# Shaping a nanobody against an Aureivirga SRPBCC protein

A loop phenylalanine, with leucines and valines nearby, marks this site on an SRPBCC domain-containing protein from Aureivirga. Beside that greasy patch runs a strand bearing lysine and arginine. The binder is a 112-residue nanobody. All structures and binding effects described here are computed, not measured.

Target sequence: MKHIKTEIIIDSSAEKIWNILMDFKTYSIWNPFIVKINGIKKEGKKLKVKVQFKNGRKMNIRPTITEYEERRKLRWLGSLGVKGVFDGEHYFCLEPIEKEKTKFIHGEKFTGILVATAGKTLESARHSFEEMNLALKEKCENNG

Starting binder: EVQLVESGGGLVQAGGSLRLSCVASGITDPSLAMAWYRQPPGNERDWVATIADFGTAYADSVKGRFTVSRDNAKNTLYLQMNSLEPEDTATYYCWDGFYQIWGQGTLVTVSS

A model of the two together, with the target as the first chain:
């Protein structure tokens, strides 16, 4: 198992950040990594998620939501085709620091046969997570 | 619009070899990963092999005998199948991870 965890401090309330994160319709406008996402926001439901990597490669996944806590957490489990080859447990978590200051935690736990050979790809994924984190920060702080 | 077309199937004796191809047409965006699956007669579709930018993986039943590869310039996925056994008899399907589509399949029959 390999684990990528990134963090960023956003000068905004957890509620505002959550509203932007859960506004799936706007992802194609602001999010450089998750370029499309839709589905019912409820534990056990499947999402449709399109990701774009920096090398121009794209992937559609249909992950299952494993944890959903309003204004706090979204976690899902997805697979590259059949389960056991390359699986990812992707998560967003908000930790309020002050009323208008929140830590955004963005990570993924990777398991499966291909994880052992994916080291460089996982470092590229970290960069993509950080690009999303920065884009979210800008959207939250520039929309007042 | 986007289609996957498999070819290279046929009748082969046990111990023989075949090379399957899957040509993707209508592609505008490269996929991170593609895979081969197979459906033996009267059975469910089973995973065979996956190729991604960062490596390849094989089902235990084919490891060491089958090799997956692709030519991104030609939008073509390959499966080299060696030391074929009657249990390899199946319709082989190509799968694309970005478009989430399947080919029509190509039949491989391995006689004893």

Numbering runs sequentially along each chain, without an antibody scheme, and edited positions always belong to the binder. Initially, its CDR1 and CDR3 loops lie against target residues R57 to N60, while CDR2 reaches target F86, L114 and the helix carrying A118 and T121.

## 1. Positions 29, 32 and 97

Weaker binding is computed for D to R at position 29, L to F at position 32 and G to A at position 97. In CDR1, R29 forfeits the salt bridge to target K58 and sits near target R57, where like charges may repel. F32, and A97 in CDR3, lose backbone hydrogen bonds to target K58 and N60, respectively. The starting design stays.

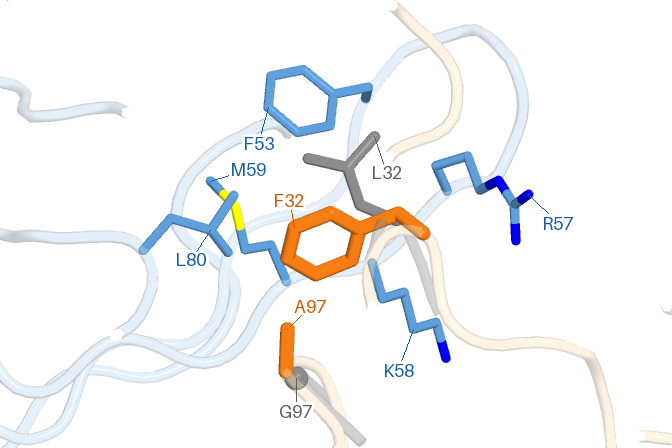
L to F at position 32 and G to A at position 97 near target F53, R57, M59 and L80, with old side chains gray, new ones orange and target residues blue. Each close-up shows one of several predicted models, with close polar atoms joined by dashes; only those that persist from model to model count as bonds in the text.

## 2. Positions 30 and 54

For this binder, P to E at position 30 with F to H at position 54 is predicted to hinder binding severely. P30 had rested against target R57, and F54 against target F86, L114, A118 and T121. No reliable pose emerges, though histidine may be too polar for that hydrophobic patch.

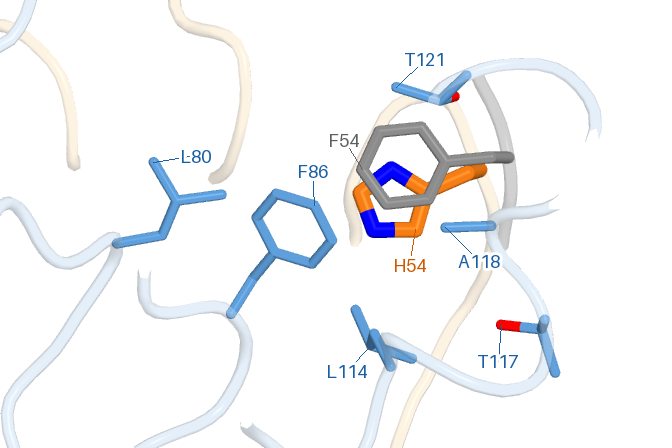
F to H at position 54, with target F86, L114, A118 and T121.

## 3. Positions 50 and 53

With T to R at position 50 and D to H at position 53, both in CDR2, the modelled interaction suffers greatly. The variant cannot be placed with confidence. Plausibly, arginine fits poorly where T50 touched target V85, and histidine cannot replace the salt bridge from D53 to target R57.

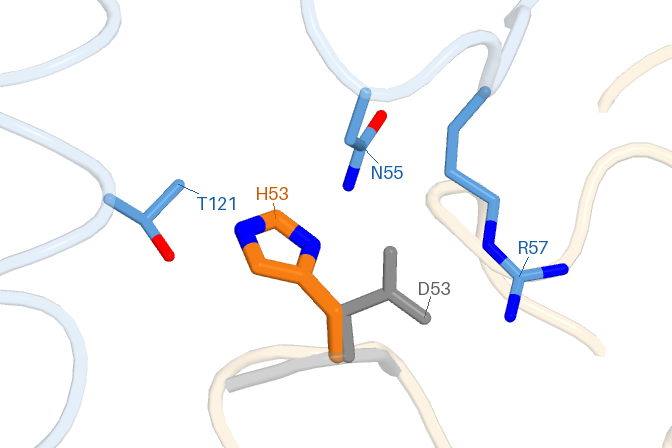
D to H at position 53, overlaid on the earlier design's pose, with target N55, R57 and T121.

## 4. Positions 52, 97 and 98

In the variant with A to L at position 52, G to N at position 97 and F to Y at position 98, predicted binding is stronger than in the starting design. A52 only grazed the target, whereas L52 reaches target F86, probably filling hydrophobic space. N97 bonds to the backbone of target N60, and Y98 keeps most of the old ring's contacts. All three edits carry forward, their separate contributions unknown.

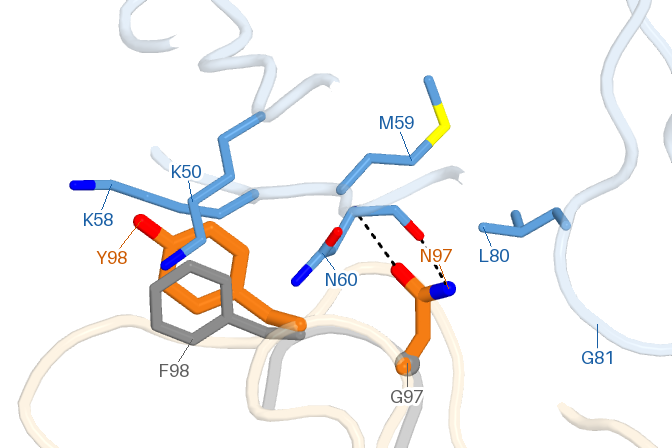
F to Y at position 98 and G to N at position 97, with target K50, K58, M59 and N60.

## 5. Positions 29 and 54

With D to E at position 29 and F to W at position 54, computed binding improves over the best design so far. W54 keeps the hydrophobic contacts and adds a hydrogen bond to the backbone of target L114, which tryptophan's ring NH can supply. E29 loses the salt bridge to target K58, so tryptophan seems the likelier contributor. Both edits are kept.

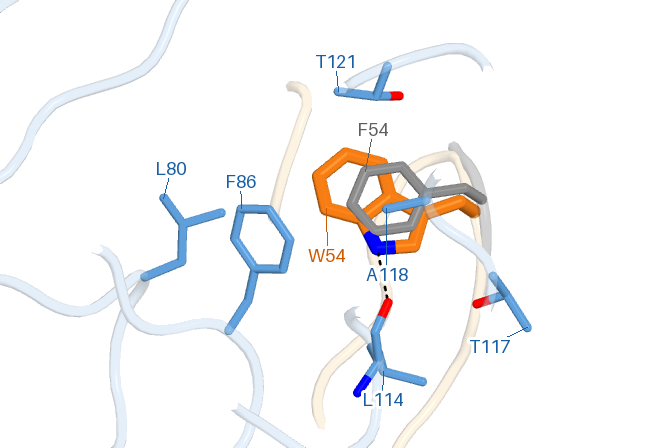
F to W at position 54, with target F86, L114, T117, A118 and T121.

## 6. Positions 57 and 97

Predicted affinity after A to Q at position 57 and N to V at position 97 stands far below that of the best design so far. No dependable pose is found. Glutamine may crowd target V85 and L114, where the binder's A57 nestled, and valine's side chain cannot hydrogen-bond to target N60.

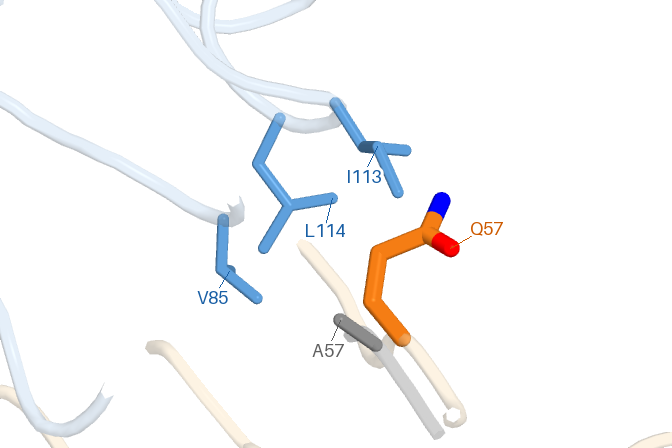
A to Q at position 57, with target V85, I113 and L114.

## 7. Positions 30, 32 and 100

Tighter binding is computed for P to E at position 30, L to F at position 32 and Q to D at position 100. F32 extends the leucine's contact with target F53 to R57 and M59. D100 trades contact with target N60 for a salt bridge to R62, while E30 keeps a backbone bond to target R57.

All three carry forward. E30 and F32 appeared in variants 2 and 1, which suggests that their companion edits caused those setbacks, although the surrounding design has also changed.

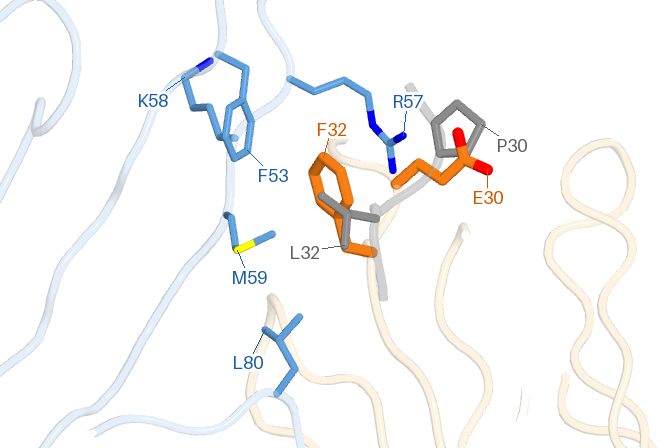
L to F at position 32 and P to E at position 30, with target F53, R57, K58 and M59.

## 8. Positions 29, 32 and 97

Together, E to R at position 29, F to L at position 32 and N to Q at position 97 are predicted to hinder binding greatly. R29 gives up the glutamate's contacts with target K58, and L32 misses target F53. N97 by now hydrogen-bonds to both target N60 and R62; the longer glutamine keeps only the N60 link.

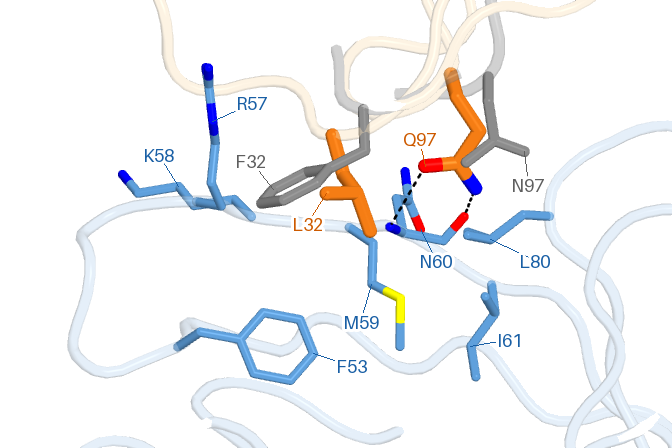
F to L at position 32 and N to Q at position 97, with target F53, M59, N60 and L80.

## 9. Positions 50, 56 and 97

The modelled interaction suffers badly with T to R at position 50, T to M at position 56 and N to Y at position 97. As with the earlier R50 variant, the pose is uncertain. T56 scarcely met the target, so bulk beside target V85 or the loss of N97's hydrogen bonds is the more plausible cause.

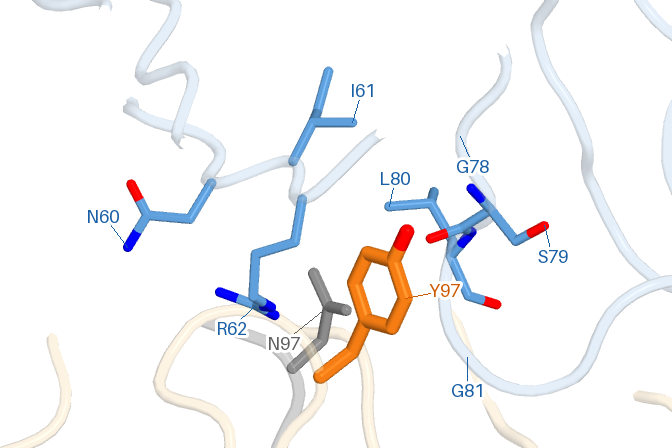
N to Y at position 97, overlaid on the earlier design's pose, with target N60, R62 and L80.

## 10. Positions 33, 52 and 97

With A to G at position 33, L to S at position 52 and N to D at position 97, predicted binding is weaker than in the best design so far. Position 33 stays peripheral. Small, polar S52 abandons the packing against target L80, F86 and L114. D97 gains a salt bridge to target R62 but loses the N60 bond, and the new charge pair apparently cannot cover these losses.

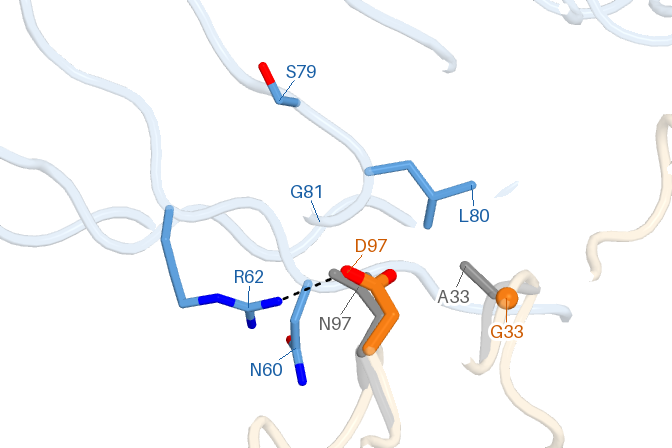
N to D at position 97 and A to G at position 33, with target N60, R62 and L80.

## 11. Positions 54 and 57

Computed binding deteriorates sharply with W to Q at position 54 and A to M at position 57. Q54 touches target K120 and hydrogen-bonds to T121, but leaves the hydrophobic patch. M57 retains alanine's contacts with target V85 and L114, so losing the aromatic ring probably matters most.

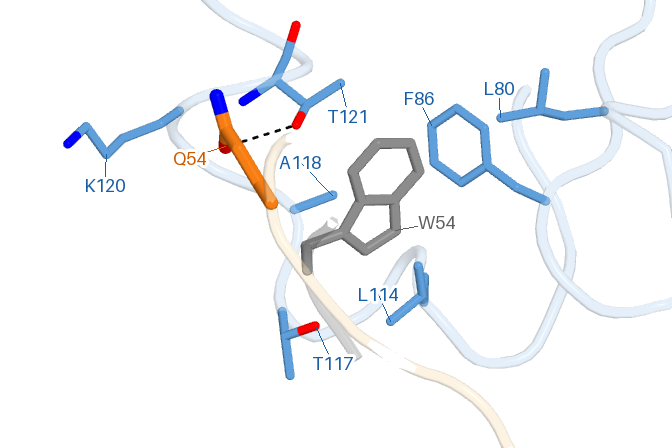
W to Q at position 54, with target F86, L114, K120 and T121.

## 12. Positions 29 and 32

Predicted affinity after E to D at position 29 and F to L at position 32 falls below that of the best design so far. These reversions restore a salt bridge and a backbone bond to target K58. However, L32 misses target F53, and the binder's W54 slips from target L80 and L114, suggesting that packing outweighs the recovered bonds.

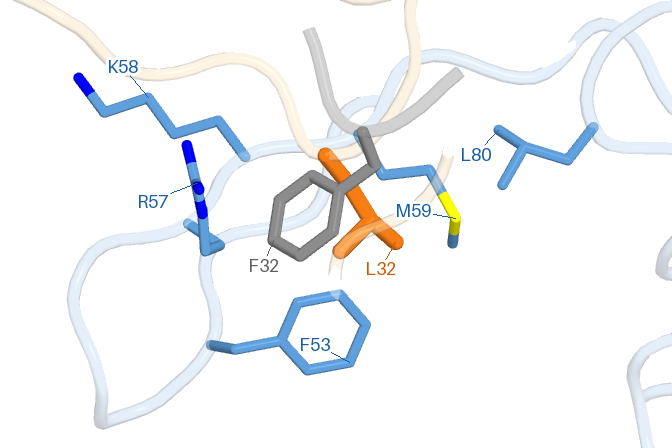
F to L at position 32, with target F53, R57, K58 and M59.

## 13. Positions 50, 55 and 95

Much weaker binding is computed for T to S at position 50, G to Q at position 55 and W to I at position 95. The smaller S50 and I95 merely brush target V85 and G81, where their predecessors packed. Q55 adds little contact and may strain a CDR2 turn suited to glycine.

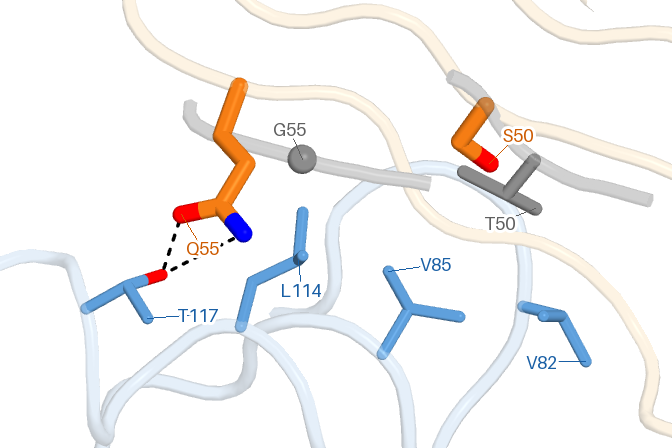
G to Q at position 55 and T to S at position 50, with target V85, L114 and T117.

## 14. Positions 29, 98 and 100

For this binder, E to F at position 29, Y to L at position 98 and D to E at position 100 are expected to hinder binding markedly. F29 loses the contacts with target K58. L98 lacks the hydrogen bond that Y98 makes to target K50, and no longer packs against N60. E100 preserves the salt bridge to target R62, making it the least likely cause.

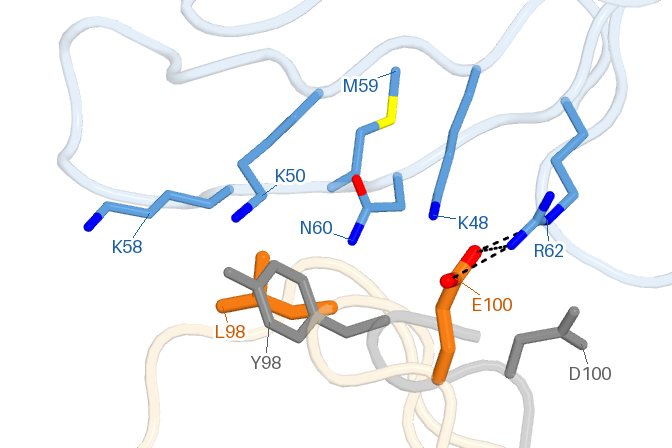
Y to L at position 98 and D to E at position 100, with target K50, N60 and R62.

## 15. Positions 32, 95 and 100

The predicted interaction suffers with F to V at position 32, W to Y at position 95 and D to S at position 100. V32 retains only target M59, and Y95 loses steady contact with target G81. S100 reduces the salt bridge with target R62 to a hydrogen bond. Each smaller side chain gives something up, so any could contribute.

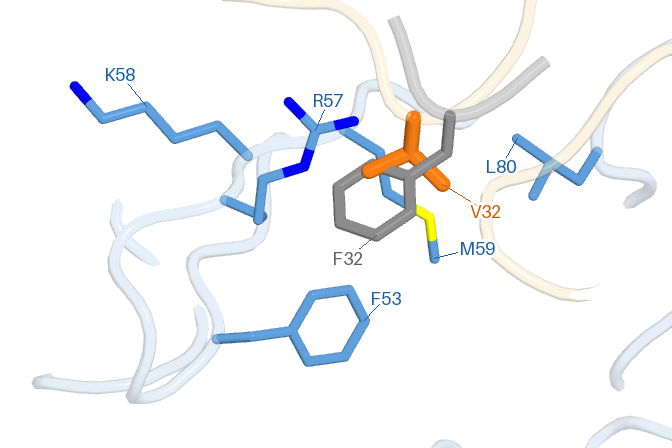
F to V at position 32, with target F53, R57 and M59.

## 16. Positions 29, 52 and 100

In the variant with E to Y at position 29, L to R at position 52 and D to G at position 100, predicted binding is far weaker than in the best design so far. No trustworthy pose results. Arginine would bring charge among target L80, F86 and L114, while the other edits remove acids facing target K58 and R62.

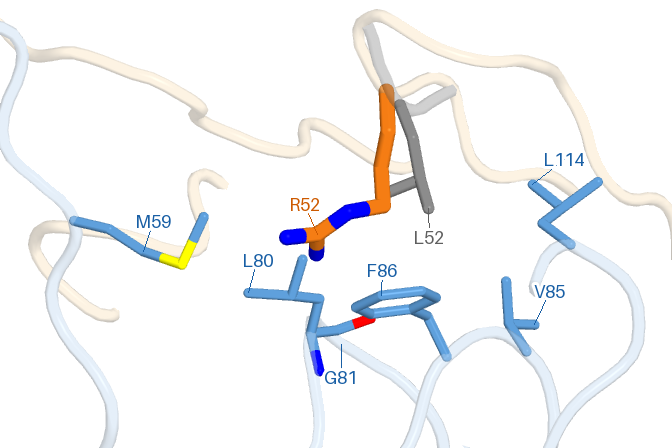
L to R at position 52, overlaid on the earlier design's pose, with target L80, F86 and L114.

## 17. Positions 32 and 97

With F to M at position 32 and N to T at position 97, computed binding deteriorates greatly. M32 touches the same target residues as phenylalanine. T97 keeps only a backbone bond to target R62, and the binder's Y98 loses its bond to target K50. A disrupted CDR3 hydrogen-bond network is a reasonable explanation.

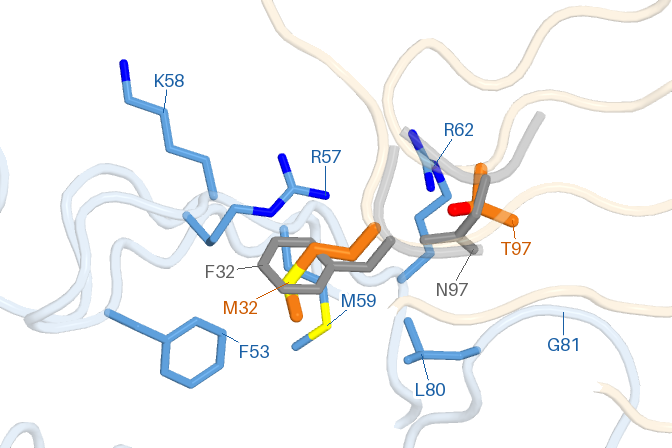
F to M at position 32 and N to T at position 97, with target F53, M59 and R62.

## What the target asks of a binder

Variant 7 is the best design overall, with a confidently modelled interface and much stronger predicted binding than the start. It carries E29, E30, F32, L52, W54, N97, Y98 and D100.

Final binder: EVQLVESGGGLVQAGGSLRLSCVASGITEESFAMAWYRQPPGNERDWVATILDWGTAYADSVKGRFTVSRDNAKNTLYLQMNSLEPEDTATYYCWDNYYDIWGQGTLVTVSS

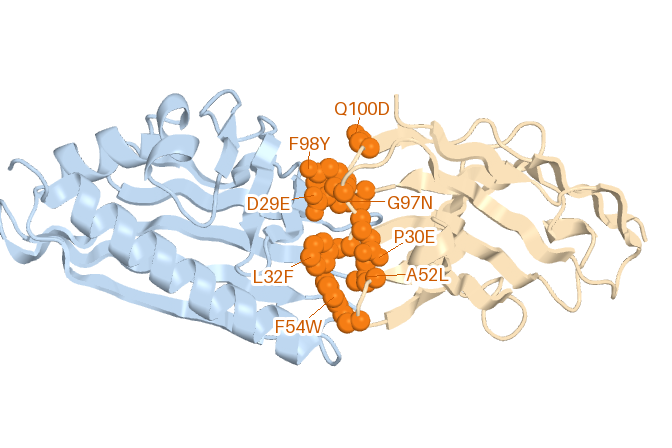
The final complex, with the target pale blue, the binder pale orange and side chains that differ from the start as orange spheres.

The predictions favor large hydrophobic side chains on the greasy patch: leucine at binder position 52 and tryptophan at 54, against target L80, F86 and L114. Binder W47, T50 and A57 cover target V85, and W95 rests on target G81. Along the strand, phenylalanine at binder position 32 spans target F53, R57 and M59.

On the polar side, they favor asparagine at binder position 97, bonding to target N60 and R62, and tyrosine at 98, reaching target K50. Acids at binder positions 29, 53 and 100 face target K58, R57 and R62.

The predictions disfavor arginine at binder positions 29, 50 and 52, polar replacements at 52 and 54, smaller side chains at 32 and 95, and replacing N97. Because every variant combines edits, these preferences remain inferences.